Student: The target is a DUF4304 domain-containing protein from Streptosporangiaceae.

Target sequence: MGDDDFGHLKRLVSELGSMGLHARLVRNQSGRPYVRVINPKATSLSEHVMCRSEDYYWWSWGEPMHTTQDPAGAATKVARVLAAVGE

Starting nanobody: QVQLQESGGGLVQAGGSLRLSCAASGTISSINYMGWYRQAPGKERELVAGISSSGFTNYADSVKSRFTISRDNAKNTVYLQMNSLKPEDTAVYYCAAKVLGHAEPSYWGQGTQVTVSS

Co-folded model of the target and the binder:
Amino acid sequence: MGDDDFGHLKRLVSELGSMGLHARLVRNQSGRPYVRVINPKATSLSEHVMCRSEDYYWWSWGEPMHTTQDPAGAATKVARVLAAVGE
Amino acid sequence: QVQLQESGGGLVQAGGSLRLSCAASGTISSINYMGWYRQAPGKERELVAGISSSGFTNYADSVKSRFTISRDNAKNTVYLQMNSLKPEDTAVYYCAAKVLGHAEPSYWGQGTQVTVSS
């Protein structure tokens, strides 16, 4: 993973935090970083976000989510998922 | 709730093929991803392959080009075609289903043994 992927994940963490979600960078068993996001008002609700090839944030299941050019928009999509499930 | 029923495991010689099936039933509308994990003795459970409700697929690096995941929406069934099998593919294979908003799979099958002999 290039340095830009890590930087994109850090920017996403910042945006998620500003929306009231708990987000942090975590490494999996192979050492690859991802963002773990938890809804603090419903702590069983979480998702993982990855970044590959500098261009996109990806859902952990391998689906492209949002351009890294817009981390705030990516954060909004994550928040929508975690709020919609909790409703 | 969701029930996952696996089939297709067995004993096969190296270089051979197997096809695993996983049929989902119950309240399946919330499932956004189904896939296969495997666990060999003394090792941690690892993702093998999965497919999203939108049709996106992902694979472990160790199985790319040899394994193919597919979905039959009419039957709510996911298939794992395993070609060019190697002894290191020997494991219990578990079907798993992920619900949106829960990062880890919420439902698991009972597991099916795949044994690849040299």
């Amino acid at each position: 993973m290039g340095d830009d992927d890590f930087g994109h994940l850090k920017r996403l963490v910042s945006e998620l935090g500003s929306m009231g979600l708990h987000a942090r960078l975590v490494r999996n068993q192979s050492g690859r970083p991802y963002v773990r996001v938890i809804n603090p008002k419903a702590t069983s609700l979480s998702e993982h976000v990855m970044c590959r090839s500098e261009d996109y944030y990806w859902w952990s299941w391998g689906e492209p989510m949002h351009t890294t050019q817009d981390p705030a928009g990516a954060a909004t999509k994550v928040a929508r998922v975690l709020a919609a499930v909790g409703e | 709730q969701v029930q996952l029923q696996e089939s297709g495991g067995g004993l096969v010689q190296a270089g051979g093929s197997l096809r695993l099936s996983c049929a989902a039933s119950g309240t399946i509308s919330s499932i956004n991803y189904m896939g296969w994990y495997r666990q060999a003795p003394g090792k941690e459970r690892e993702l093998v392959a999965g497919i999203s409700s939108s049709g996106f697929t992902n694979y472990a690096d160790s199985v790319k080009s040899r394994f193919t995941i597919s979905r039959d929406n009419a039957k709510n069934t996911v298939y794992l075609q395993m070609n060019s099998l190697k002894p290191e593919d020997t494991a219990v294979y578990y079907c798993a289903a992920k619900v949106l908003g829960h990062a880890e799979p919420s439902y698991w099958g009972q597991g099916t043994q795949v044994t690849v002999s040299s």

All structures and binding outcomes here come from computation, not from measurement.

What does the binder edit Lys98→Asn do, numbering sequentially along each chain?

Tutor: Lys98, in CDR3, forms a salt bridge with target Glu47 and rests against target Trp61. With Asn, the design is predicted to bind far more weakly. No reliable bound structure emerges, probably because a short, neutral side chain cannot replace lysine's reach and charge.

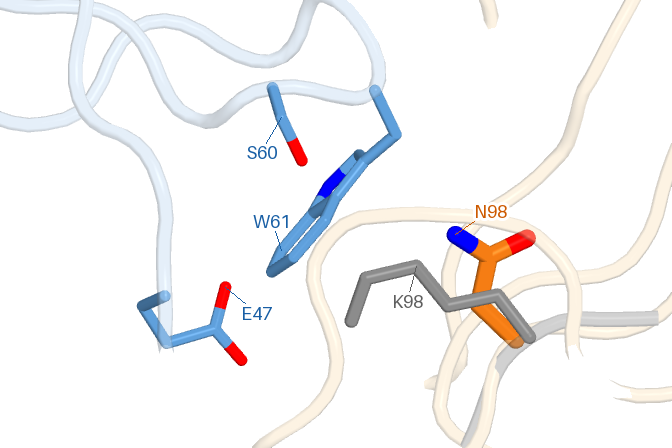
Lys98→Asn near target Glu47, Ser60 and Trp61, with the old side chain gray, the new one orange and target residues blue. Each close-up shows one of several predicted models, with close polar atoms joined by dashes; the discussion ignores those that don't recur across predictions.

Student: What about Ser54→Arg in CDR2?

Tutor: Ser54 only grazes target Glu63. This design is predicted to bind more tightly and becomes the current lead. Arg54 lies against Glu63 and forms a salt bridge with it, so added length and positive charge likely explain the gain.

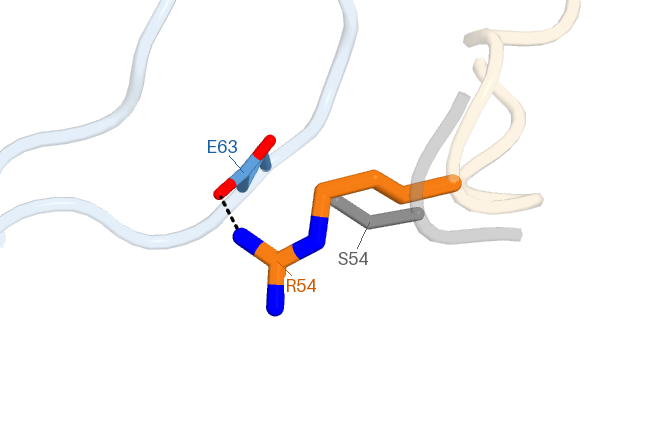
Ser54→Arg beside target Glu63.

Student: And Phe56→Glu, in the same loop?

Tutor: Phe56 covers target Gly62, Glu63 and Pro64. The edit is predicted to destabilize the complex greatly, leaving the binder's placement uncertain. It removes a broad ring and probably brings a repelling negative charge close to Glu63.

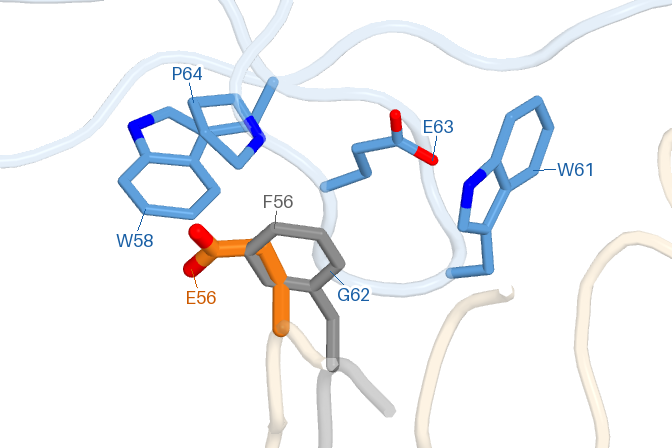
Phe56→Glu with target Trp61, Gly62, Glu63 and Pro64.

Student: How does Ser52→Leu/His102→Phe fare?

Tutor: Ser52 in CDR2 touches target Trp61. His102 in CDR3 sits against target Ser44 and Leu45, hydrogen-bonds to the Ser44 backbone, and pairs backbones with target Ser46. Much worse binding is predicted, with no dependable pose. Leu may crowd Trp61, and the Phe side chain cannot hydrogen-bond, but their effects are not separable here.

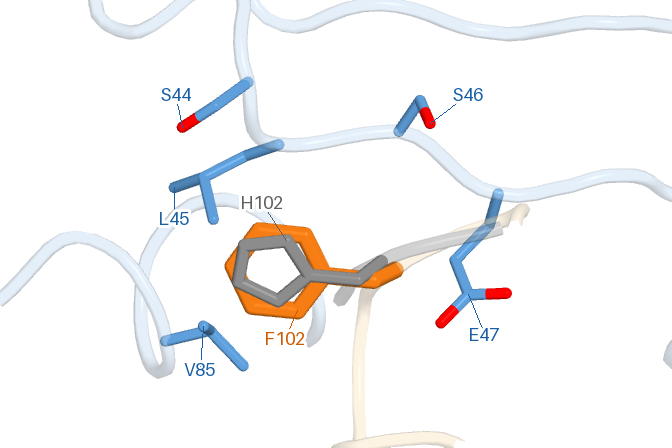
His102→Phe overlaid on the earlier design's pose, near target Ser44, Leu45 and Ser46.

Student: What happens with Gly101→Val?

Tutor: This CDR3 glycine uses its backbone to hydrogen-bond with target Ser46 and Glu47. The design is predicted to bind far worse, and its contacts cannot be trusted. A branched side chain may not fit, or may distort the backbone shape those bonds need.

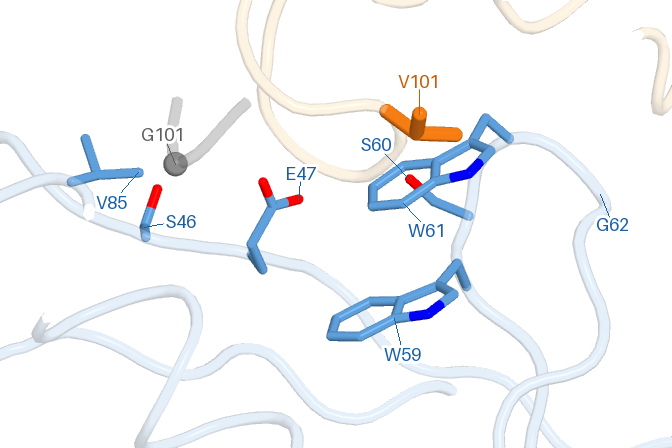
Gly101→Val overlaid on the earlier design's pose, near target Ser46, Glu47 and Trp61.

Student: What about His102→Asn by itself?

Tutor: His102 lies along target Ser44, Leu45 and Ser46. Binding is predicted to be much weaker, with no well-defined complex. Asn can hydrogen-bond, so polarity alone seems insufficient; the size and geometry of histidine's ring probably matter too.

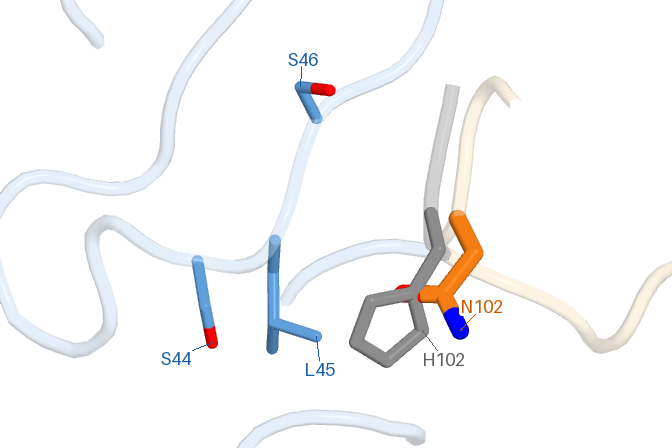
His102→Asn beside target Ser44, Leu45 and Ser46.

Student: What does Phe56→Arg do?

Tutor: It replaces the ring spanning target Gly62 to Pro64, and the design is predicted to bind worse. Arg56 touches Glu63 and Pro64 and forms a salt bridge with Glu63, but loses Gly62. Binder Ser52 gains a hydrogen bond to Glu63, and binder Asn32 meets target Trp61. These additions apparently cannot make up for the ring's fit.

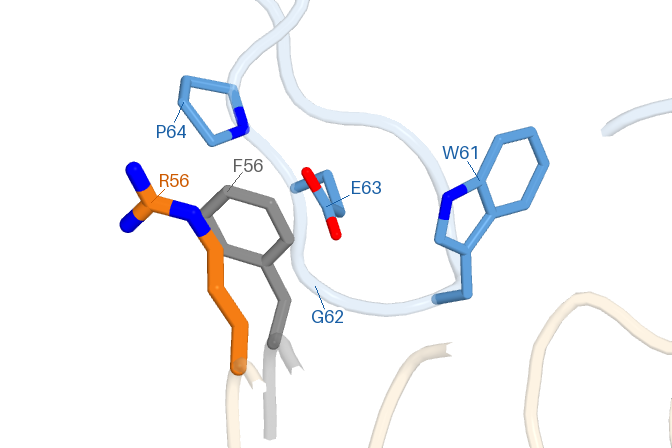
Phe56→Arg with target Trp61 through Pro64.

Student: And Phe56→Asn?

Tutor: The same ring contacts with target Gly62, Glu63 and Pro64 are at stake. This design is predicted to bind more weakly than the current lead. Asn56 retains only Glu63, although binder Ser52 again bonds to Glu63 and binder Asn32 meets target Trp61. The small amide likely covers too little of the loop.

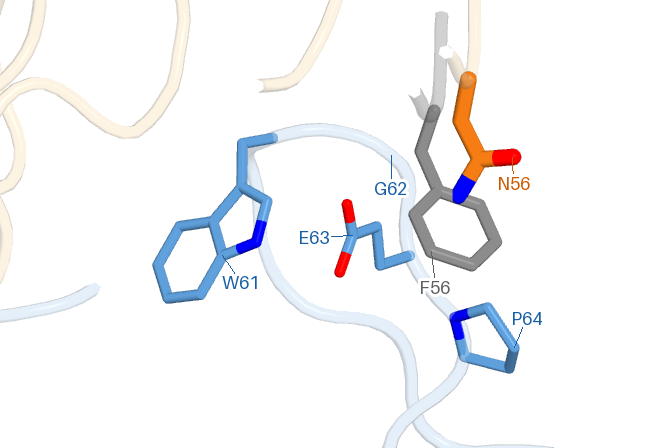
Phe56→Asn with target Trp61 through Pro64.

Student: How about Arg54→Leu/Phe56→Arg?

Tutor: Arg54 pairs with target Glu63, while Phe56 lies over that same loop. The combination is predicted to destabilize the complex severely, and no convincing pose remains. Since Phe56→Arg alone costs less, losing the salt bridge at position 54 plausibly adds to the damage.

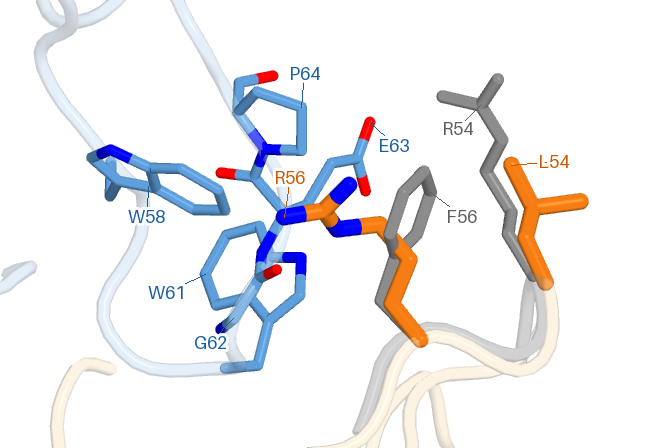
Arg54→Leu/Phe56→Arg overlaid on the earlier design's pose, near target Trp61 through Pro64.

Student: What comes of Phe56→His/Leu100→Arg?

Tutor: Phe56 contacts target Gly62 to Pro64, and Leu100 in CDR3 nestles against target Trp61 and Val81. The design is predicted to bind far more weakly, with its position unresolved. Arg may put charge into a hydrophobic patch, while His makes the ring more polar; either or both could be responsible.

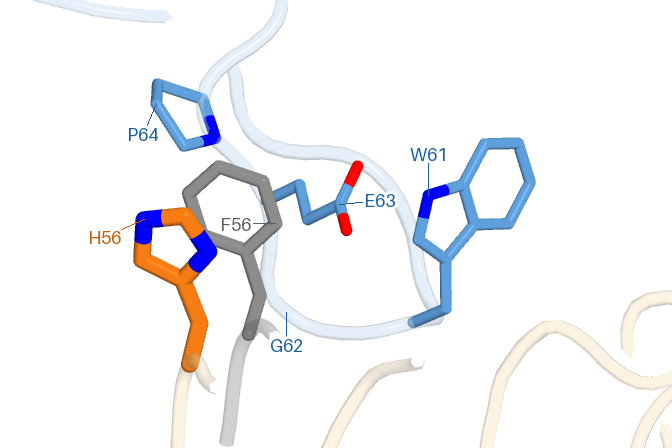
Phe56→His with target Trp61 through Pro64.

Student: And Lys98→Phe?

Tutor: Lys98 pairs with target Glu47 and leans on target Trp61. Far worse binding is predicted, without a trustworthy structure. Phe offers bulk where Asn offered polarity, yet both lose heavily, which suggests that the positive charge matters.

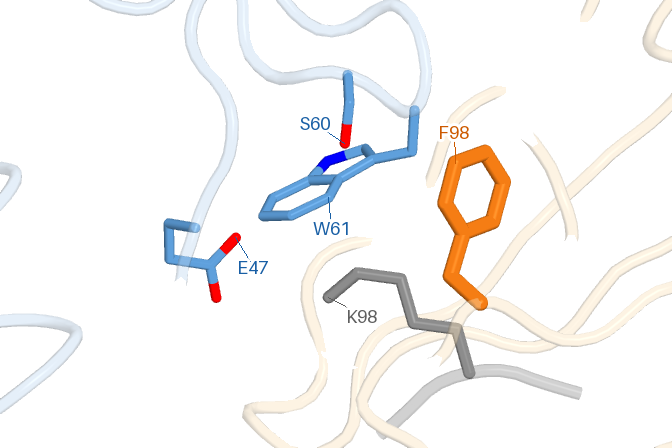
Lys98→Phe near target Glu47, Ser60 and Trp61.

Student: What does Tyr33→Val do in CDR1?

Tutor: Tyr33 rests on target Trp61. The edit is predicted to stabilize the complex and joins Arg54 in the current lead. Val33 still touches Trp61, and binder Asn32 and Asn58 now settle against it too. Binder Arg54 loses its packing with target Glu63 but keeps the salt bridge. The smaller side chain may let its neighbors close around the tryptophan.

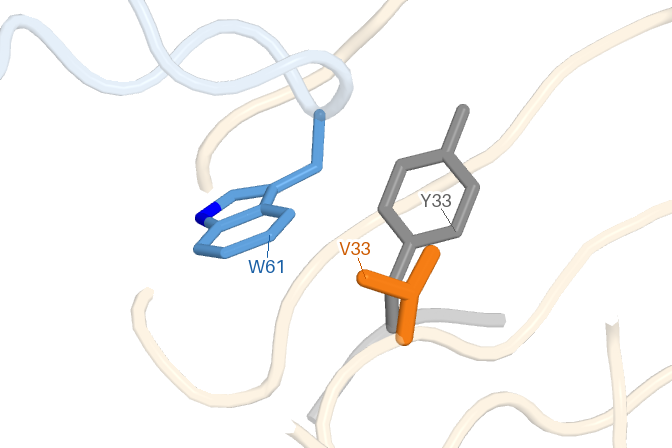
Tyr33→Val beside target Trp61.

Student: What about Arg54→Ser/Leu100→Tyr?

Tutor: Arg54 supplies the salt bridge to target Glu63, and Leu100 contacts target Trp61 and Val81. This design is predicted to bind much worse. Ser54 makes no consistent contact, and Tyr100 only brushes target Glu47 and Val85. Both the lost charge pair and the lost hydrophobic fit probably contribute.

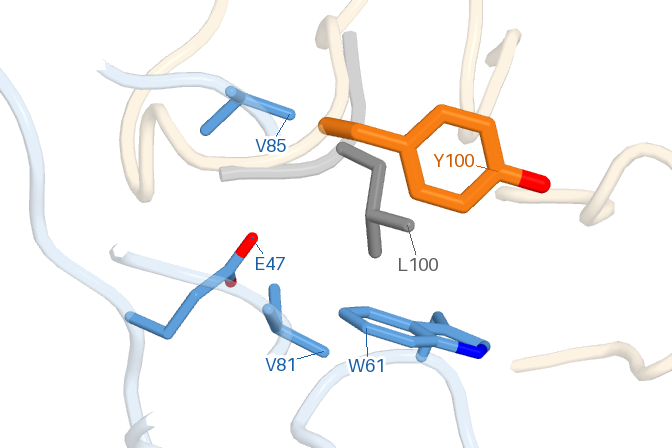
Leu100→Tyr among target Glu47, Trp61, Val81 and Val85.

Student: And Arg54→Lys/Val99→Arg?

Tutor: Arg54 pairs with target Glu63, while Val99 in CDR3 hardly reaches target Glu47. Tighter binding is predicted, so both edits enter the current lead. Lys54 keeps the salt bridge, and Arg99 still only skims Glu47. The contacts do not explain the gain, and neither edit can be credited alone.

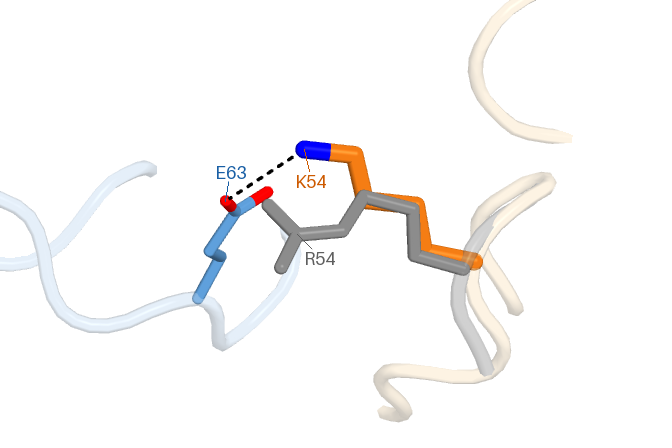
Arg54→Lys beside target Glu63.

Student: How does Val33→Tyr/Ala103→Arg fare?

Tutor: Val33 touches target Trp61. Ala103 in CDR3 fits against target Ser46, Glu47 and His48, with backbone hydrogen bonds to Ser46. The design is predicted to bind far more weakly. Both new residues touch the same partners, but binder positions 102 and 103 lose their hydrogen bonds to Ser46. Binder Ser52 also leaves Trp61, and binder Asp61 loses its salt bridge to target Arg32. Arg may pry the backbones apart, though restoring Tyr33 also undoes an earlier gain.

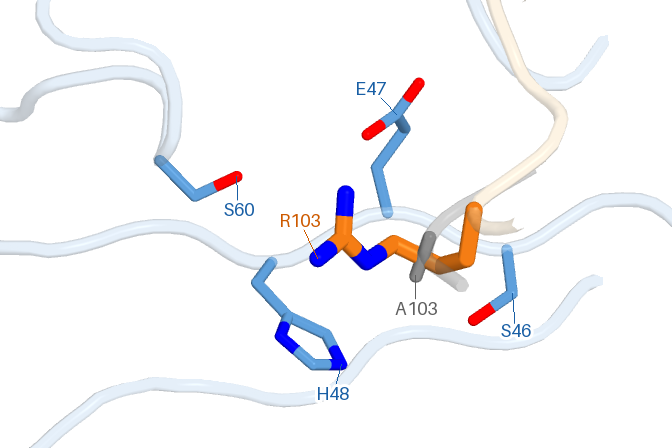
Ala103→Arg near target Ser46, Glu47, His48 and Ser60.

Student: What happens with Asn58→Ser in CDR2?

Tutor: Asn58 lies against target Trp61. Predicted binding is essentially unchanged, and the current lead keeps Asn. Ser58 makes the same contact, suggesting that either small polar side chain serves.

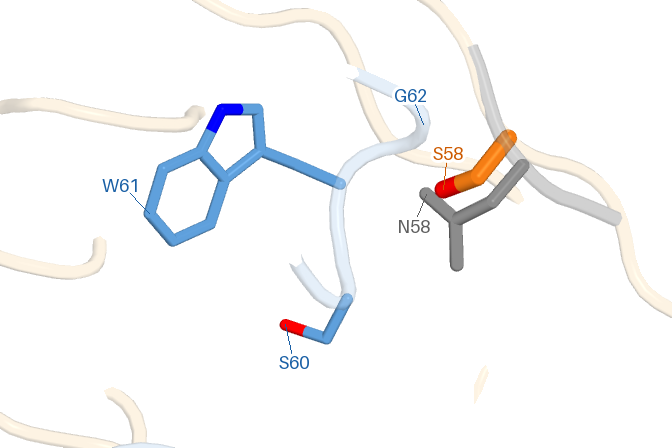
Asn58→Ser near target Ser60, Trp61 and Gly62.

Student: And Phe56→Met?

Tutor: Phe56 still spans target Gly62, Glu63 and Pro64. Met is predicted to destabilize the complex. It touches only Gly62, so a flexible hydrophobic chain seems a poor substitute for the flat ring.

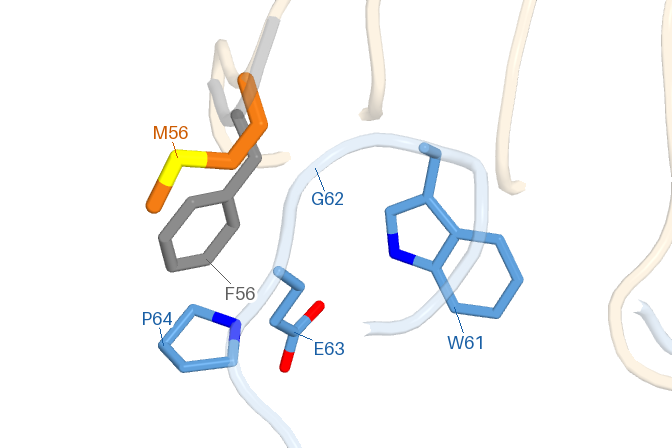
Phe56→Met with target Trp61 through Pro64.

Student: What does Ala103→Trp do?

Tutor: Ala103 sits close against target Ser46, Glu47 and His48. The design is predicted to bind far worse and has no credible bound arrangement. There is probably too little room for a large side chain while the backbones stay paired, consistent with the design containing Arg103.

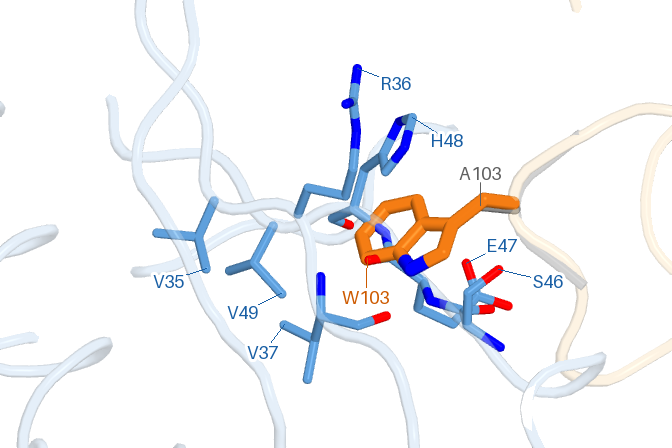
Ala103→Trp overlaid on the earlier design's pose, near target Ser46, Glu47 and His48.

Student: What about Asn32→Leu in CDR1?

Tutor: In the current lead, Asn32 makes only glancing contact with target Trp61. The design is predicted to bind about equally well, so Asn stays. Leu32 rests more fully on Trp61, and binder Asn58 gains a hydrogen bond to the backbone of target Ser60. Added contacts need not improve predicted binding.

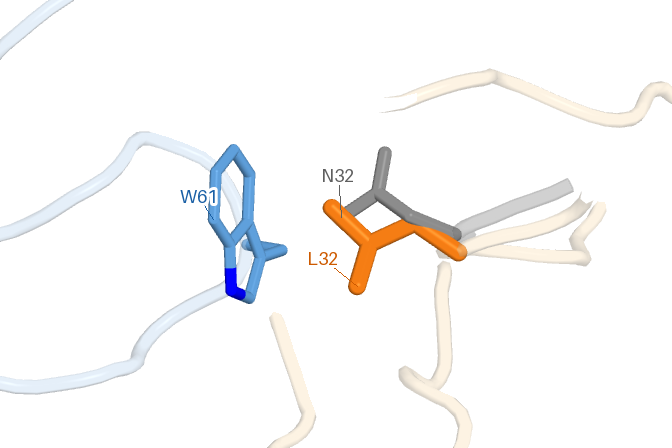
Asn32→Leu beside target Trp61.

Student: Which design is best overall?

Tutor: The one carrying Tyr33→Val/Ser54→Lys/Val99→Arg. It is predicted to bind far better than the starting nanobody, with moderate confidence in the modelled interface.

Its sequence: QVQLQESGGGLVQAGGSLRLSCAASGTISSINVMGWYRQAPGKERELVAGISSKGFTNYADSVKSRFTISRDNAKNTVYLQMNSLKPEDTAVYYCAAKRLGHAEPSYWGQGTQVTVSS

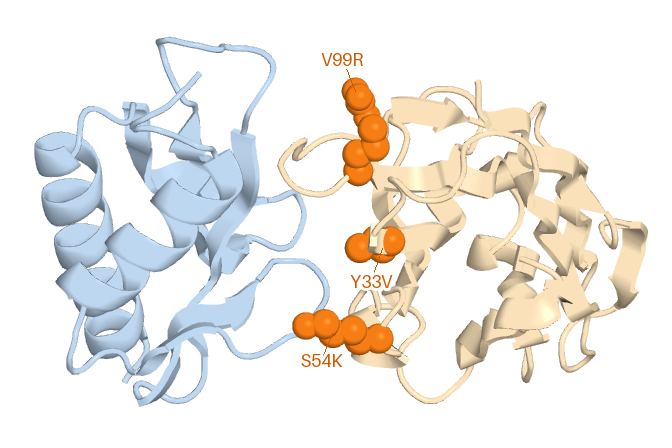
The whole final complex, with the target pale blue, the binder pale orange and the side chains changed from the start as orange spheres.

Student: So what does this target want from a binder?

Tutor: The predictions favor a CDR3 whose backbone pairs with the target strand at Ser46, using glycine at binder position 101, histidine at 102 and a small residue such as alanine at 103. They favor long, positive side chains at binder positions 98 and 54, facing target Glu47 and Glu63 respectively.

Target Trp61 is the hub for packing, surrounded by binder Val33, Ser52, Asn58, Lys98 and Leu100. Compact Val is preferred to Tyr at 33, and Leu100 appears worth keeping, although it is only ever changed alongside another residue. Binder Phe56 covers target Gly62 to Pro64 and outperforms every replacement tried, while binder positions 32 and 58 tolerate their edits.

The predictions argue against adding bulk at binder positions 101 or 103, replacing His102, removing either positive charge, or giving up the ring at 56, especially for an acidic side chain beside target Glu63.